User: A tyrosine in a loop, with two phenylalanines on the helix just after it, marks the site on this nitroreductase family deazaflavin-dependent oxidoreductase from Nocardia uniformis. How does a 63-residue minibinder meet it?

Target: MNGRIGGHLPGWPSARILLLDHIGAKSGIHRTSPLMYHDEGEFVAVVASKGGQPTHPAWFHNLKANPDTTIQIDSAVQRVRARVATDAERDSLWQRCVAFYPGYEFFQRITRGRKIPIVILEPRE

Starting binder: MYAEYVFLEQQFGVDPTNERAVVRQLRKLRRMARRVIKKGDPEDKKAAAKYLKTVEKALAAPQ

Modelled complex:
């Protein structure tokens, strides 16, 4: 059993986790990955920090290649379209994301020239 | 579950139910943050200090 479950514990803030479906950009292999997400009301944001490593995570490239996919938050499955936040959108979202998880700012500082992208997951259909 | 445990799985492939692996990865991040605090530029030191608090909370969490 995976111990990865989206949601939160009553009375205390916890990581908000979604399960992201994505398709390998080269392999075509269907994958599901757990990600911390940030609820922006009309959309969900996920941060491609990869722990401060110099390259983007595989799911970022996979979503760029196949942006129409699904996510699961708790028991709810949602159809979404992924897009990379514009610079203006990122500046606004980044401030809120760092407020919830200071590690993003640290990872941004230690990366060597990679501006950490934010991916916006919008409902589709 | 702490954000750090889930973040460790998504970023480093560490099973969040494997406590020894989680603690090992948190200790690596603590060492990295401490190194930056000692030898980094002022803004890097500030970010590292803030992150170190988060890591230390996760390491202090009761069983």
């Amino acid at each position: 059993m995976n111990g990865r479950i989206g949601g939160h514990l009553p009375g205390w803030p916890s990581a908000r986790i979604l399960l992201l479906d994505h398709i390998g950009a080269k392999s075509g292999i269907h994958r599901t990955s757990p990600l911390m997400y940030h609820d922006e009301g009309e959309f969900v944001a996920v941060v491609a920090s990869k722990g401060g490593q110099p390259t983007h995570p595989a799911w970022f490239h996979n979503l760029k290649a196949n942006p129409d996919t699904t996510i699961q938050i708790d028991s709810a499955v949602q159809r979404v379209r992924a897009r990379v936040a514009t610079d203006a959108e990122r500046d606004s979202l980044w401030q809120r994301c760092v407020a919830f998880y200071p590690g993003y700012e640290f990872f941004q500082r230690i990366t060597r020239g990679r501006k950490i992208p934010i991916v916006i997951l919008e409902p589709r259909e | 579950m702490y954000a750090e445990y889930v973040f460790l799985e998504q970023q480093f492939g560490v099973d969040p139910t494997n406590e020894r692996a989680v603690v090992r990865q948190l200790r690596k991040l603590r060492r990295m943050a401490r190194r930056v605090i000692k030898k980094g530029d002022p803004e890097d030191k500030k970010a590292a200090a803030k992150y170190l608090k988060t890591v230390e909370k996760a390491l202090a969490a009761p069983q």

Expert: That tyrosine is the target's Y101, touched by the binder's first helix, while the second and third helices lie against the target's F106. All structures and outcomes here are computed predictions, with no assay behind them. Mutations and numbered positions refer to the binder, and each variant is compared with the working design, the best so far.

User: What's the binding outcome of A3V+F7H?

Expert: No meaningful shift is predicted. In the first helix, valine firms up alanine's faint contact with the target's M36. Histidine keeps the target's Y101 and reaches M36, but gives up G51 and F107. The gains and losses may cancel, and the starting sequence remains the working design.

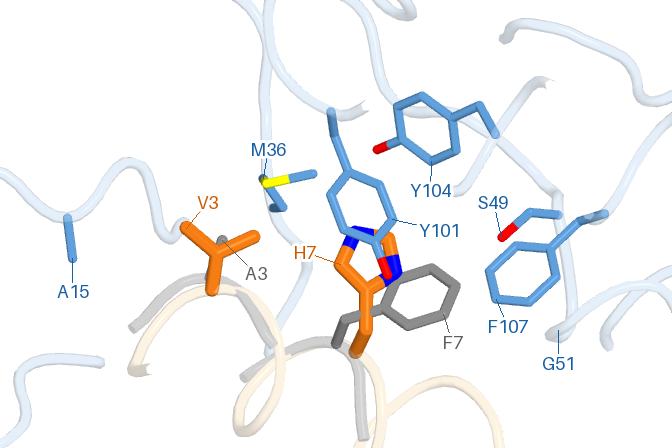
A3V+F7H near the target's M36, Y101 and F107, with old side chains gray, new ones orange and target residues blue. In every panel, a dashed line is a polar contact in that particular model; the text follows the consensus of the predictions, so the two can differ.

User: Does E4I+F7A retain, exceed or fall short of the working design's binding?

Expert: It far exceeds it in the prediction, and both mutations carry forward. Isoleucine replaces a charged side chain against the target's Y101, while alanine keeps only Y101 of phenylalanine's partners. The binder's V6 and A33 gain the target's M36 and F106, although its Q11 loses two hydrogen bonds. Removing the ring may let the helix settle, or isoleucine may suit the aromatic surface; the pair shares the credit.

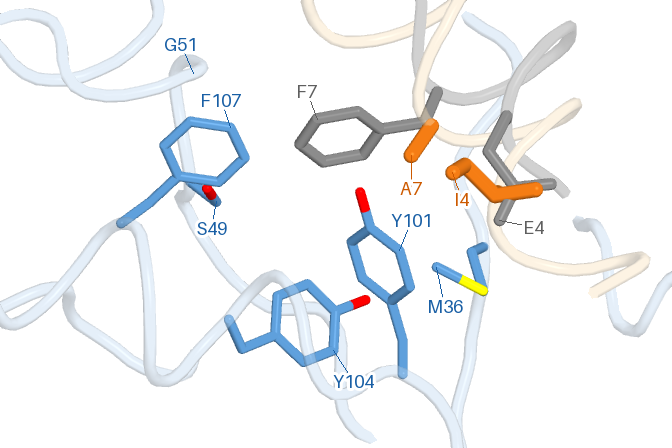
E4I+F7A with the target's M36, G51, Y101 and F107.

User: Good or bad for binding: A3P+T54V?

Expert: Good, as modelled, so this becomes the working design. By now alanine at position 3 rests on the target's M36, F100 and Y101; proline keeps these and adds A15. Its rigid ring is generally well tolerated at the start of a helix. In the third helix, valine turns threonine's marginal touch into contact with the target's W12 and P102, plausibly because a methyl suits those rings better than a hydroxyl.

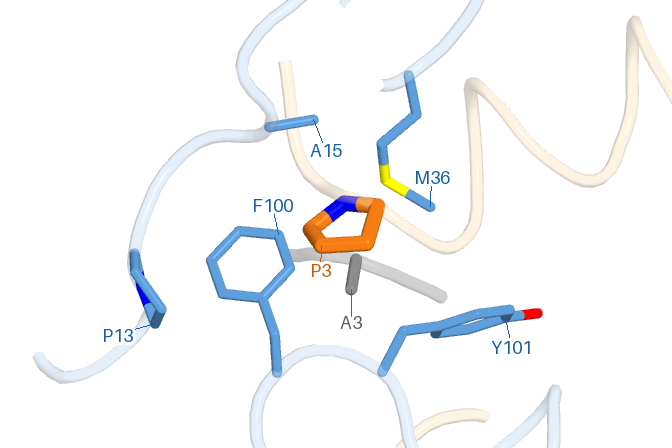
A3P with the target's A15, M36, F100 and Y101.

User: What comes of A7G+D44E?

Expert: A reduction in predicted binding, so neither stays. Glycine almost loses the target's Y101 and tends to loosen helices. In the third helix, aspartate forms salt bridges with the target's R109 and R112, whereas the longer glutamate keeps only the R112 bridge. The binder's E43 picks up R109, apparently without making up the difference.

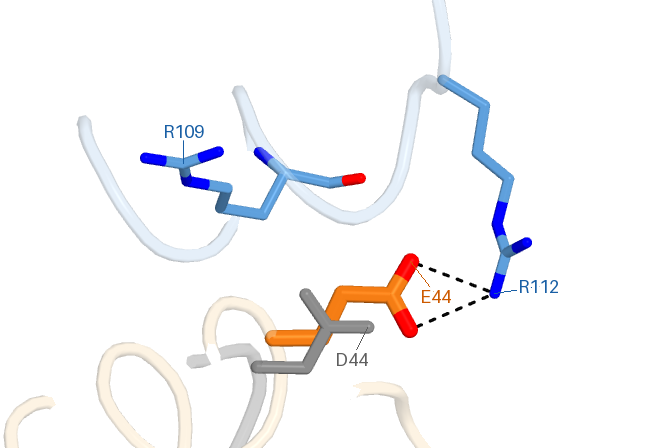
D44E with the target's R109 and R112.

User: How does Y2P+A7M compare with the working design?

Expert: It exceeds it in predicted binding and takes its place. Tyrosine in the binder's opening loop spreads across the target's G6 to P13 stretch, with two hydrogen bonds to its backbone; proline touches just L9 and W12. Methionine adds the target's M36 to alanine's Y101 contact. The binder's Q10 and K57 also gain hydrogen bonds to the backbone of the target's M36 and G11. A flexible nonpolar chain may fill the space at position 7 well, though its contribution is not isolated.

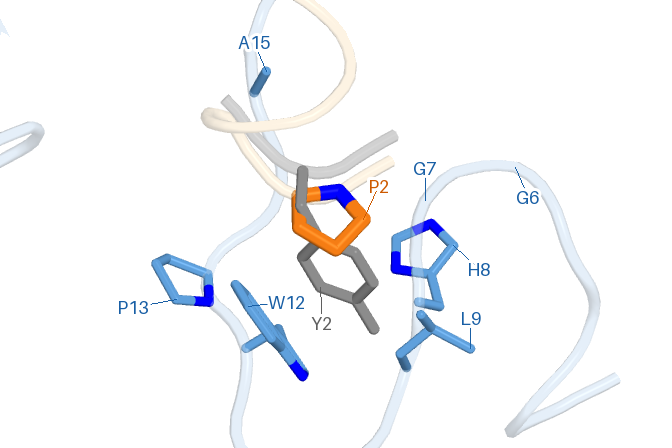
Y2P with the target's G6, H8, L9, W12 and P13.

User: Is M7Y+Y51F good or bad for binding?

Expert: Bad, by a large predicted margin, and it is dropped. Tyrosine at position 7 keeps the target's M36 and Y101 and adds S49 and Y104. Phenylalanine at 51, in the third helix, keeps the same partners, the target's Y101, G103, F106 and F107. Elsewhere, the binder's D41 loses its salt bridge to the target's R109, and its K57 loses the bond to G11. The added bulk may shift the whole binder.

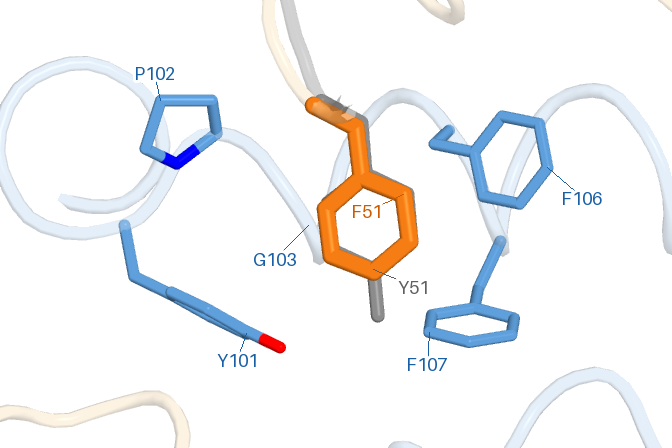
Y51F with the target's Y101, G103, F106 and F107.

User: What does P3A+I4M do to binding?

Expert: A large reduction is predicted, so the working design stands. Proline touches the target's P13, M36, F100 and Y101; alanine keeps only F100 and turns toward W12 and A15. Position 4 now faces the target's W12, and methionine adds L9. The binder's P2 and K57 both lose W12, suggesting that these more flexible residues unsettle the arrangement around that tryptophan.

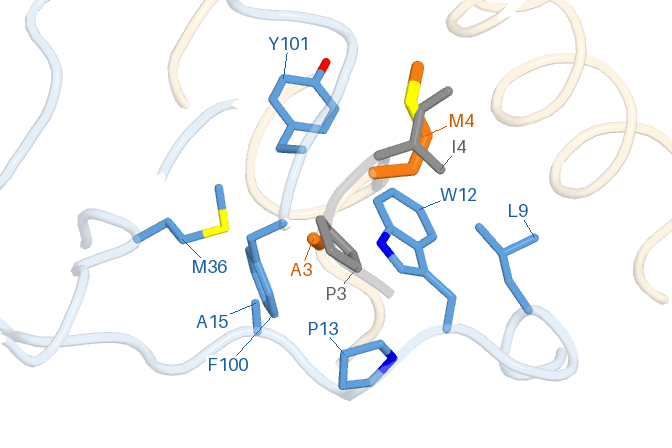
P3A+I4M with the target's L9, W12, M36, F100 and Y101.

User: Does V6A+A47T match, beat or trail the working design?

Expert: It trails it in the model and is set aside. Valine in the first helix sits against the target's A15 and I17, which alanine only grazes. Threonine in the third helix adds the target's F106 and R109 to alanine's E105 contact. Lost nonpolar packing could be responsible, as could threonine's weaker preference for helices.

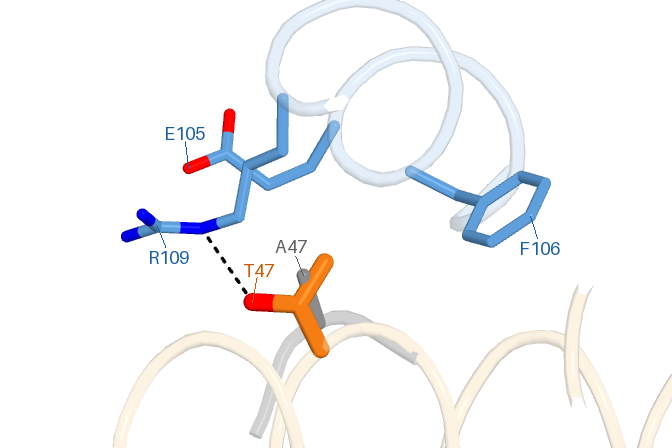
A47T with the target's E105, F106 and R109.

User: Is Q11D good or bad for binding?

Expert: Good, by the prediction, and it joins the working design. Glutamine in the first helix hydrogen bonds to the target's S49 and touches G51 and F107. Aspartate gives up F107 but keeps the S49 bond, nestles against S49, K50 and G51, and bonds to the G51 backbone. The binder's Y51 also gains a hydrogen bond to the target's Y101. This mutation stands alone, and a short carboxylate seems well matched to the loop's hydrogen bond donors.

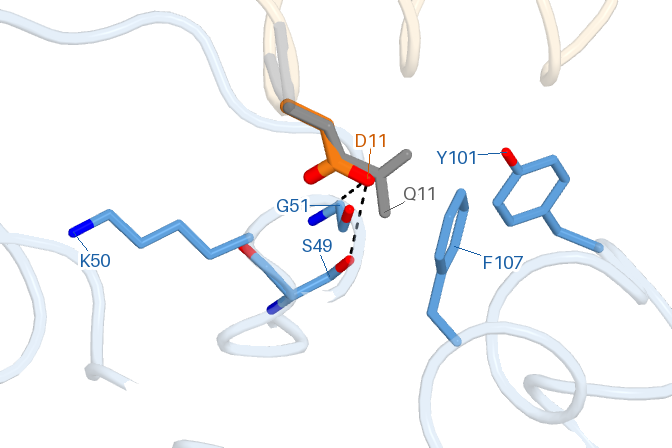
Q11D with the target's S49, K50, G51 and F107.

User: What's the outcome of E43M?

Expert: No meaningful shift in predicted binding, so glutamate stays. Either side chain only brushes the target's R109 from the third helix, which probably explains why the charge matters little here.

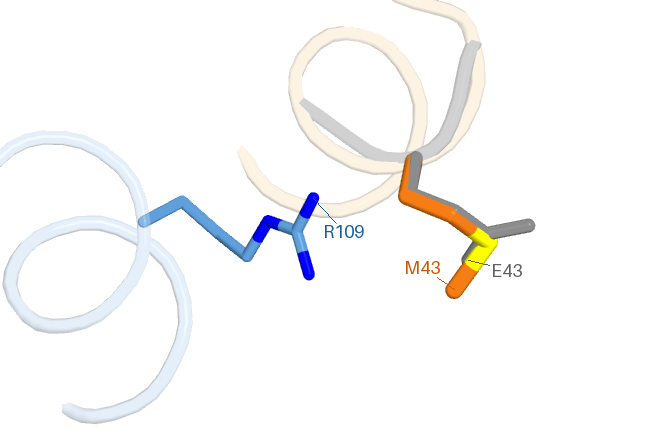
E43M with the target's R109.

User: Where does M7F stand against the working design?

Expert: It falls short in predicted binding, so methionine stays. Phenylalanine keeps the target's M36 and Y101 and adds Y104. However, the binder's I4 and A58 lose the target's W12, and its D11 no longer rests against S49. With nothing else mutated, this suggests that a rigid ring gains a local contact at the expense of the surrounding fit.

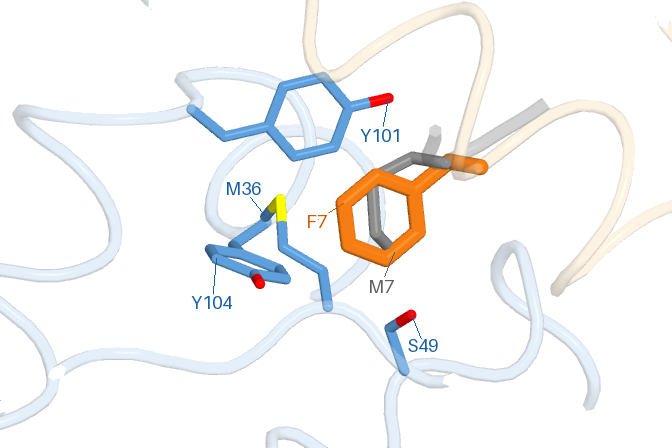
M7F with the target's M36, S49, Y101 and Y104.

User: Good or bad for binding: P3F+Y51F?

Expert: Bad, as computed, and neither is kept. Phenylalanine at position 3 gains the target's W12, A15 and a backbone hydrogen bond with P13, but loses M36. At 51, the ring keeps its neighbours and adds the target's P102, yet without a hydroxyl it cannot bond to Y101. The binder's D41 also loses its bridge to the target's R109. Either mutation could carry the cost.

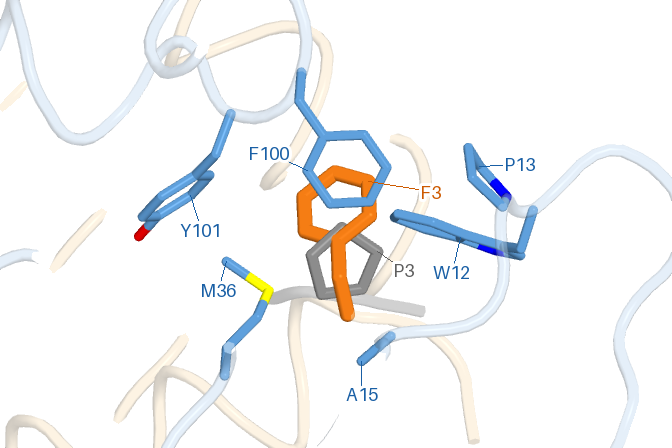
P3F with the target's W12, P13, A15, M36 and Y101.

User: What happens with M1F+A48M?

Expert: Predicted binding drops sharply, and the variant is discarded. The binder's first residue keeps its backbone bond with the target's A15 and adds I17. In the third helix, alanine lies against the target's F106, while methionine also reaches E105 and R109. The binder's D41 and Y51 lose their bonds to the target's R109 and Y101. The longer chain at 48 may wedge the helices apart, though it is not tested alone.

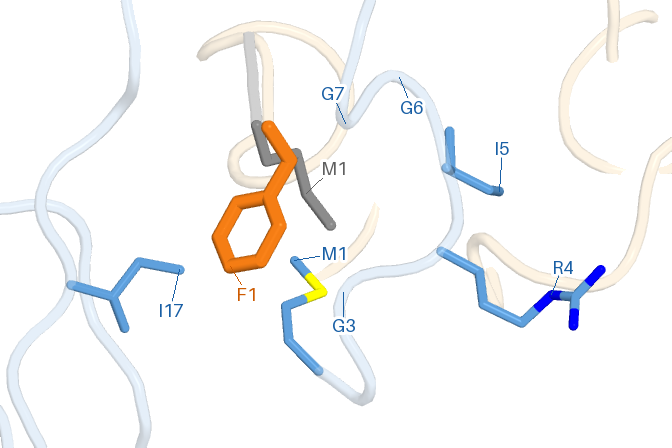
M1F with the target's R4, I5 and I17.

User: Does Q10Y+K57Y retain, exceed or fall short of the current binding?

Expert: It falls short in the prediction and is not adopted. Tyrosine at position 10 keeps the target's L35 and adds P34, but lacks glutamine's bond to the M36 backbone. Near the end of the third helix, the other tyrosine trades lysine's contact with the target's W12 and bond to G11 for a contact with L9. The binder's D11 also loses its bond to the target's S49. Ring contacts appear to be poor substitutes for these polar links.

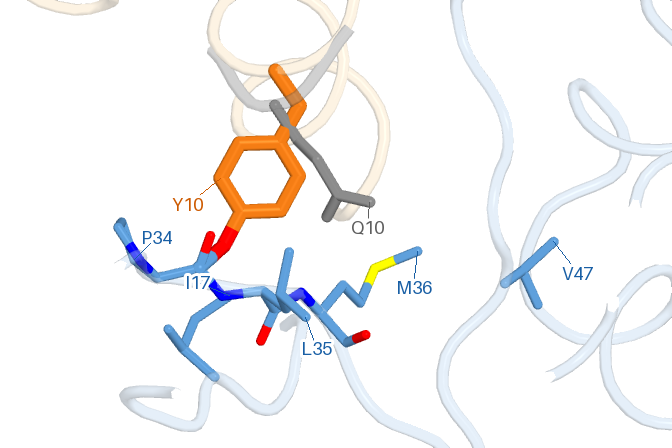
Q10Y with the target's P34, L35 and M36.

User: Is M1W good or bad for binding?

Expert: Neither, as modelled, so methionine remains. Tryptophan adds contacts with the target's R4, I5 and I17 and keeps the backbone bond with A15. That bond needs no particular side chain, and extra contact at a chain end may be worth little.

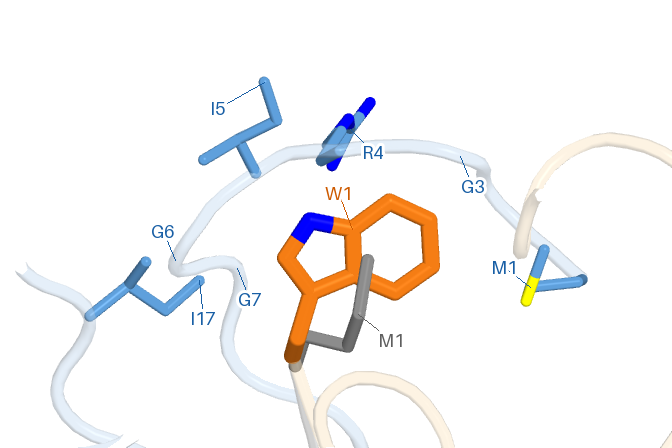
M1W with the target's R4, I5 and I17.

User: What's the binding outcome of M7Y+K57V?

Expert: A large predicted reduction, leaving the working design unchanged. Tyrosine again adds the target's Y104, while the binder's P3 and V6 lose the target's Y101 and A15. Valine loses lysine's links to the target's G11 and W12 and only skims L9. Crowding at position 7 would fit the M7F result, and the shorter reach at 57 may compound it.

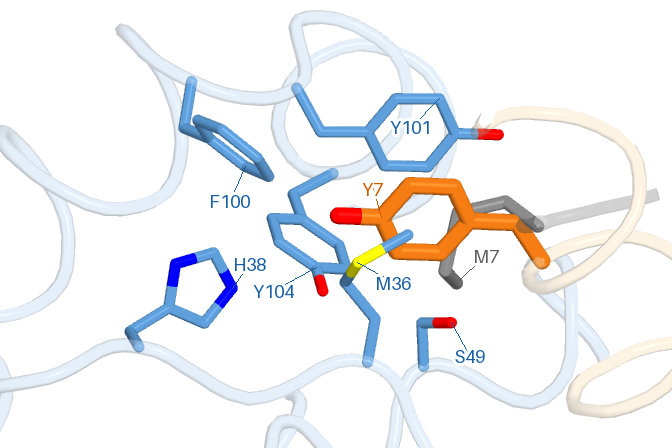
M7Y with the target's M36, Y101 and Y104.

User: How does P3A+M7F measure up?

Expert: It falls short in computed binding and is left behind. Of proline's four partners, alanine keeps only the target's F100. Phenylalanine adds F100 and Y104 to methionine's contacts, but the binder's D41 and K57 lose their bonds to the target's R109 and G11. Shrinking position 3 does not appear to rescue a ring one helical turn away.

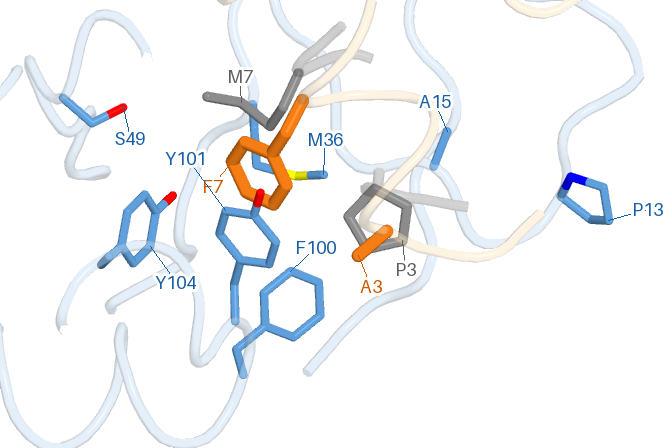
P3A+M7F with the target's P13, M36, F100, Y101 and Y104.

User: Good or bad for binding: T17L?

Expert: Neither, by the prediction, so threonine stays. It sits in a binder loop and scarcely reaches the target's I5, while leucine makes no consistent contact. The position seems too peripheral to matter.

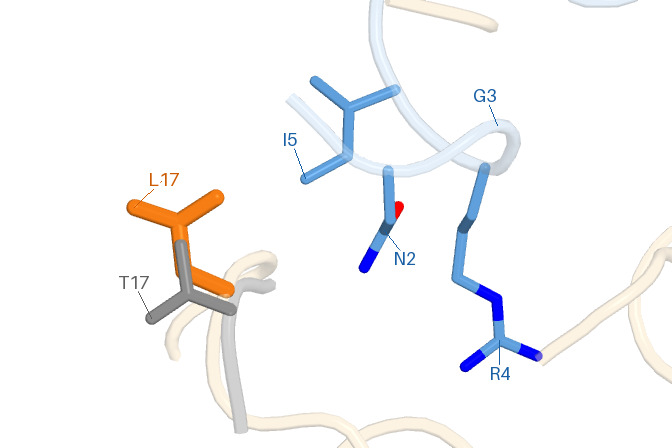
T17L with the target's R4 and I5.

User: What comes of M1Y+D11H?

Expert: A large reduction in predicted binding, so neither carries forward. Tyrosine preserves the backbone bond with the target's A15. Histidine keeps aspartate's contacts and adds the target's F107 and a bond to the S49 backbone, while the binder's F12 and K57 lose F107 and G11 respectively. The local contacts do not explain so large a drop. Since position 1 tolerates tryptophan, histidine's bulk or lack of negative charge is the likelier cause, but that is an inference.

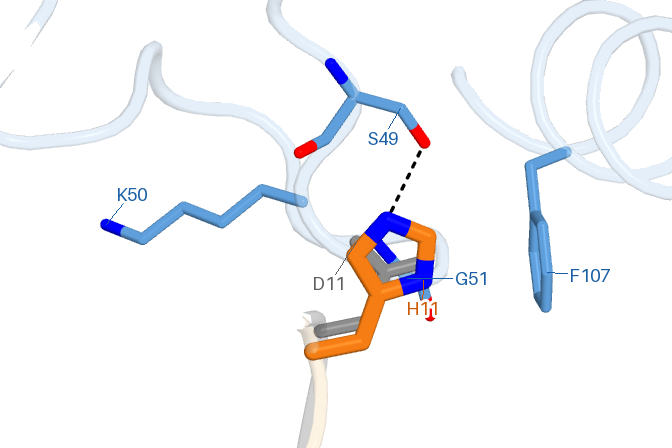
D11H with the target's S49, K50, G51 and F107.

User: Which design is best overall, and what does this target want?

Expert: The best combines Y2P, A3P, E4I, F7M, Q11D and T54V. It is predicted to bind far better than the start, with a confidently modelled interface.

Final binder: MPPIYVMLEQDFGVDPTNERAVVRQLRKLRRMARRVIKKGDPEDKKAAAKYLKVVEKALAAPQ

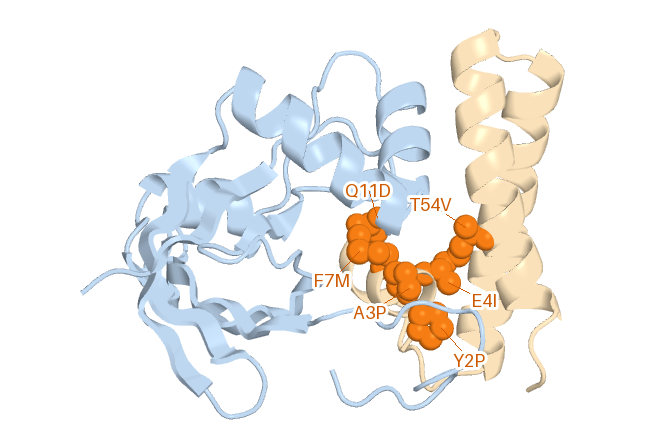
The whole final complex, target pale blue and binder pale orange, with side chains that differ from the start as orange spheres.

The predictions favor compact or flexible nonpolar side chains at the front of the binder: P2 and I4 by the target's W12, P3 and M7 against its M36 and Y101, and V6 on its A15 and I17. Across the other helices, they favor small A48 and aromatic Y51 against the target's F106, with V54 on its P102. Most of these preferences come from paired mutations and are correspondingly less certain.

Around that core, they favor polar side chains of suitable reach. The clearest is the binder's D11 at the target's S49 to G51 loop. Its Q10 and K57 bond to the backbone of the target's M36 and G11, its Y51 hydroxyl meets Y101, and its D41 and D44 pair with the target's arginine patch, R109 and R112.

Position 1 tolerates tryptophan, and the swaps at 17 and 43 change little. The predictions argue against phenylalanine or tyrosine at position 7, against replacing P3, and against bulk that adds local contacts while costing the surrounding hydrogen bonds and salt bridges.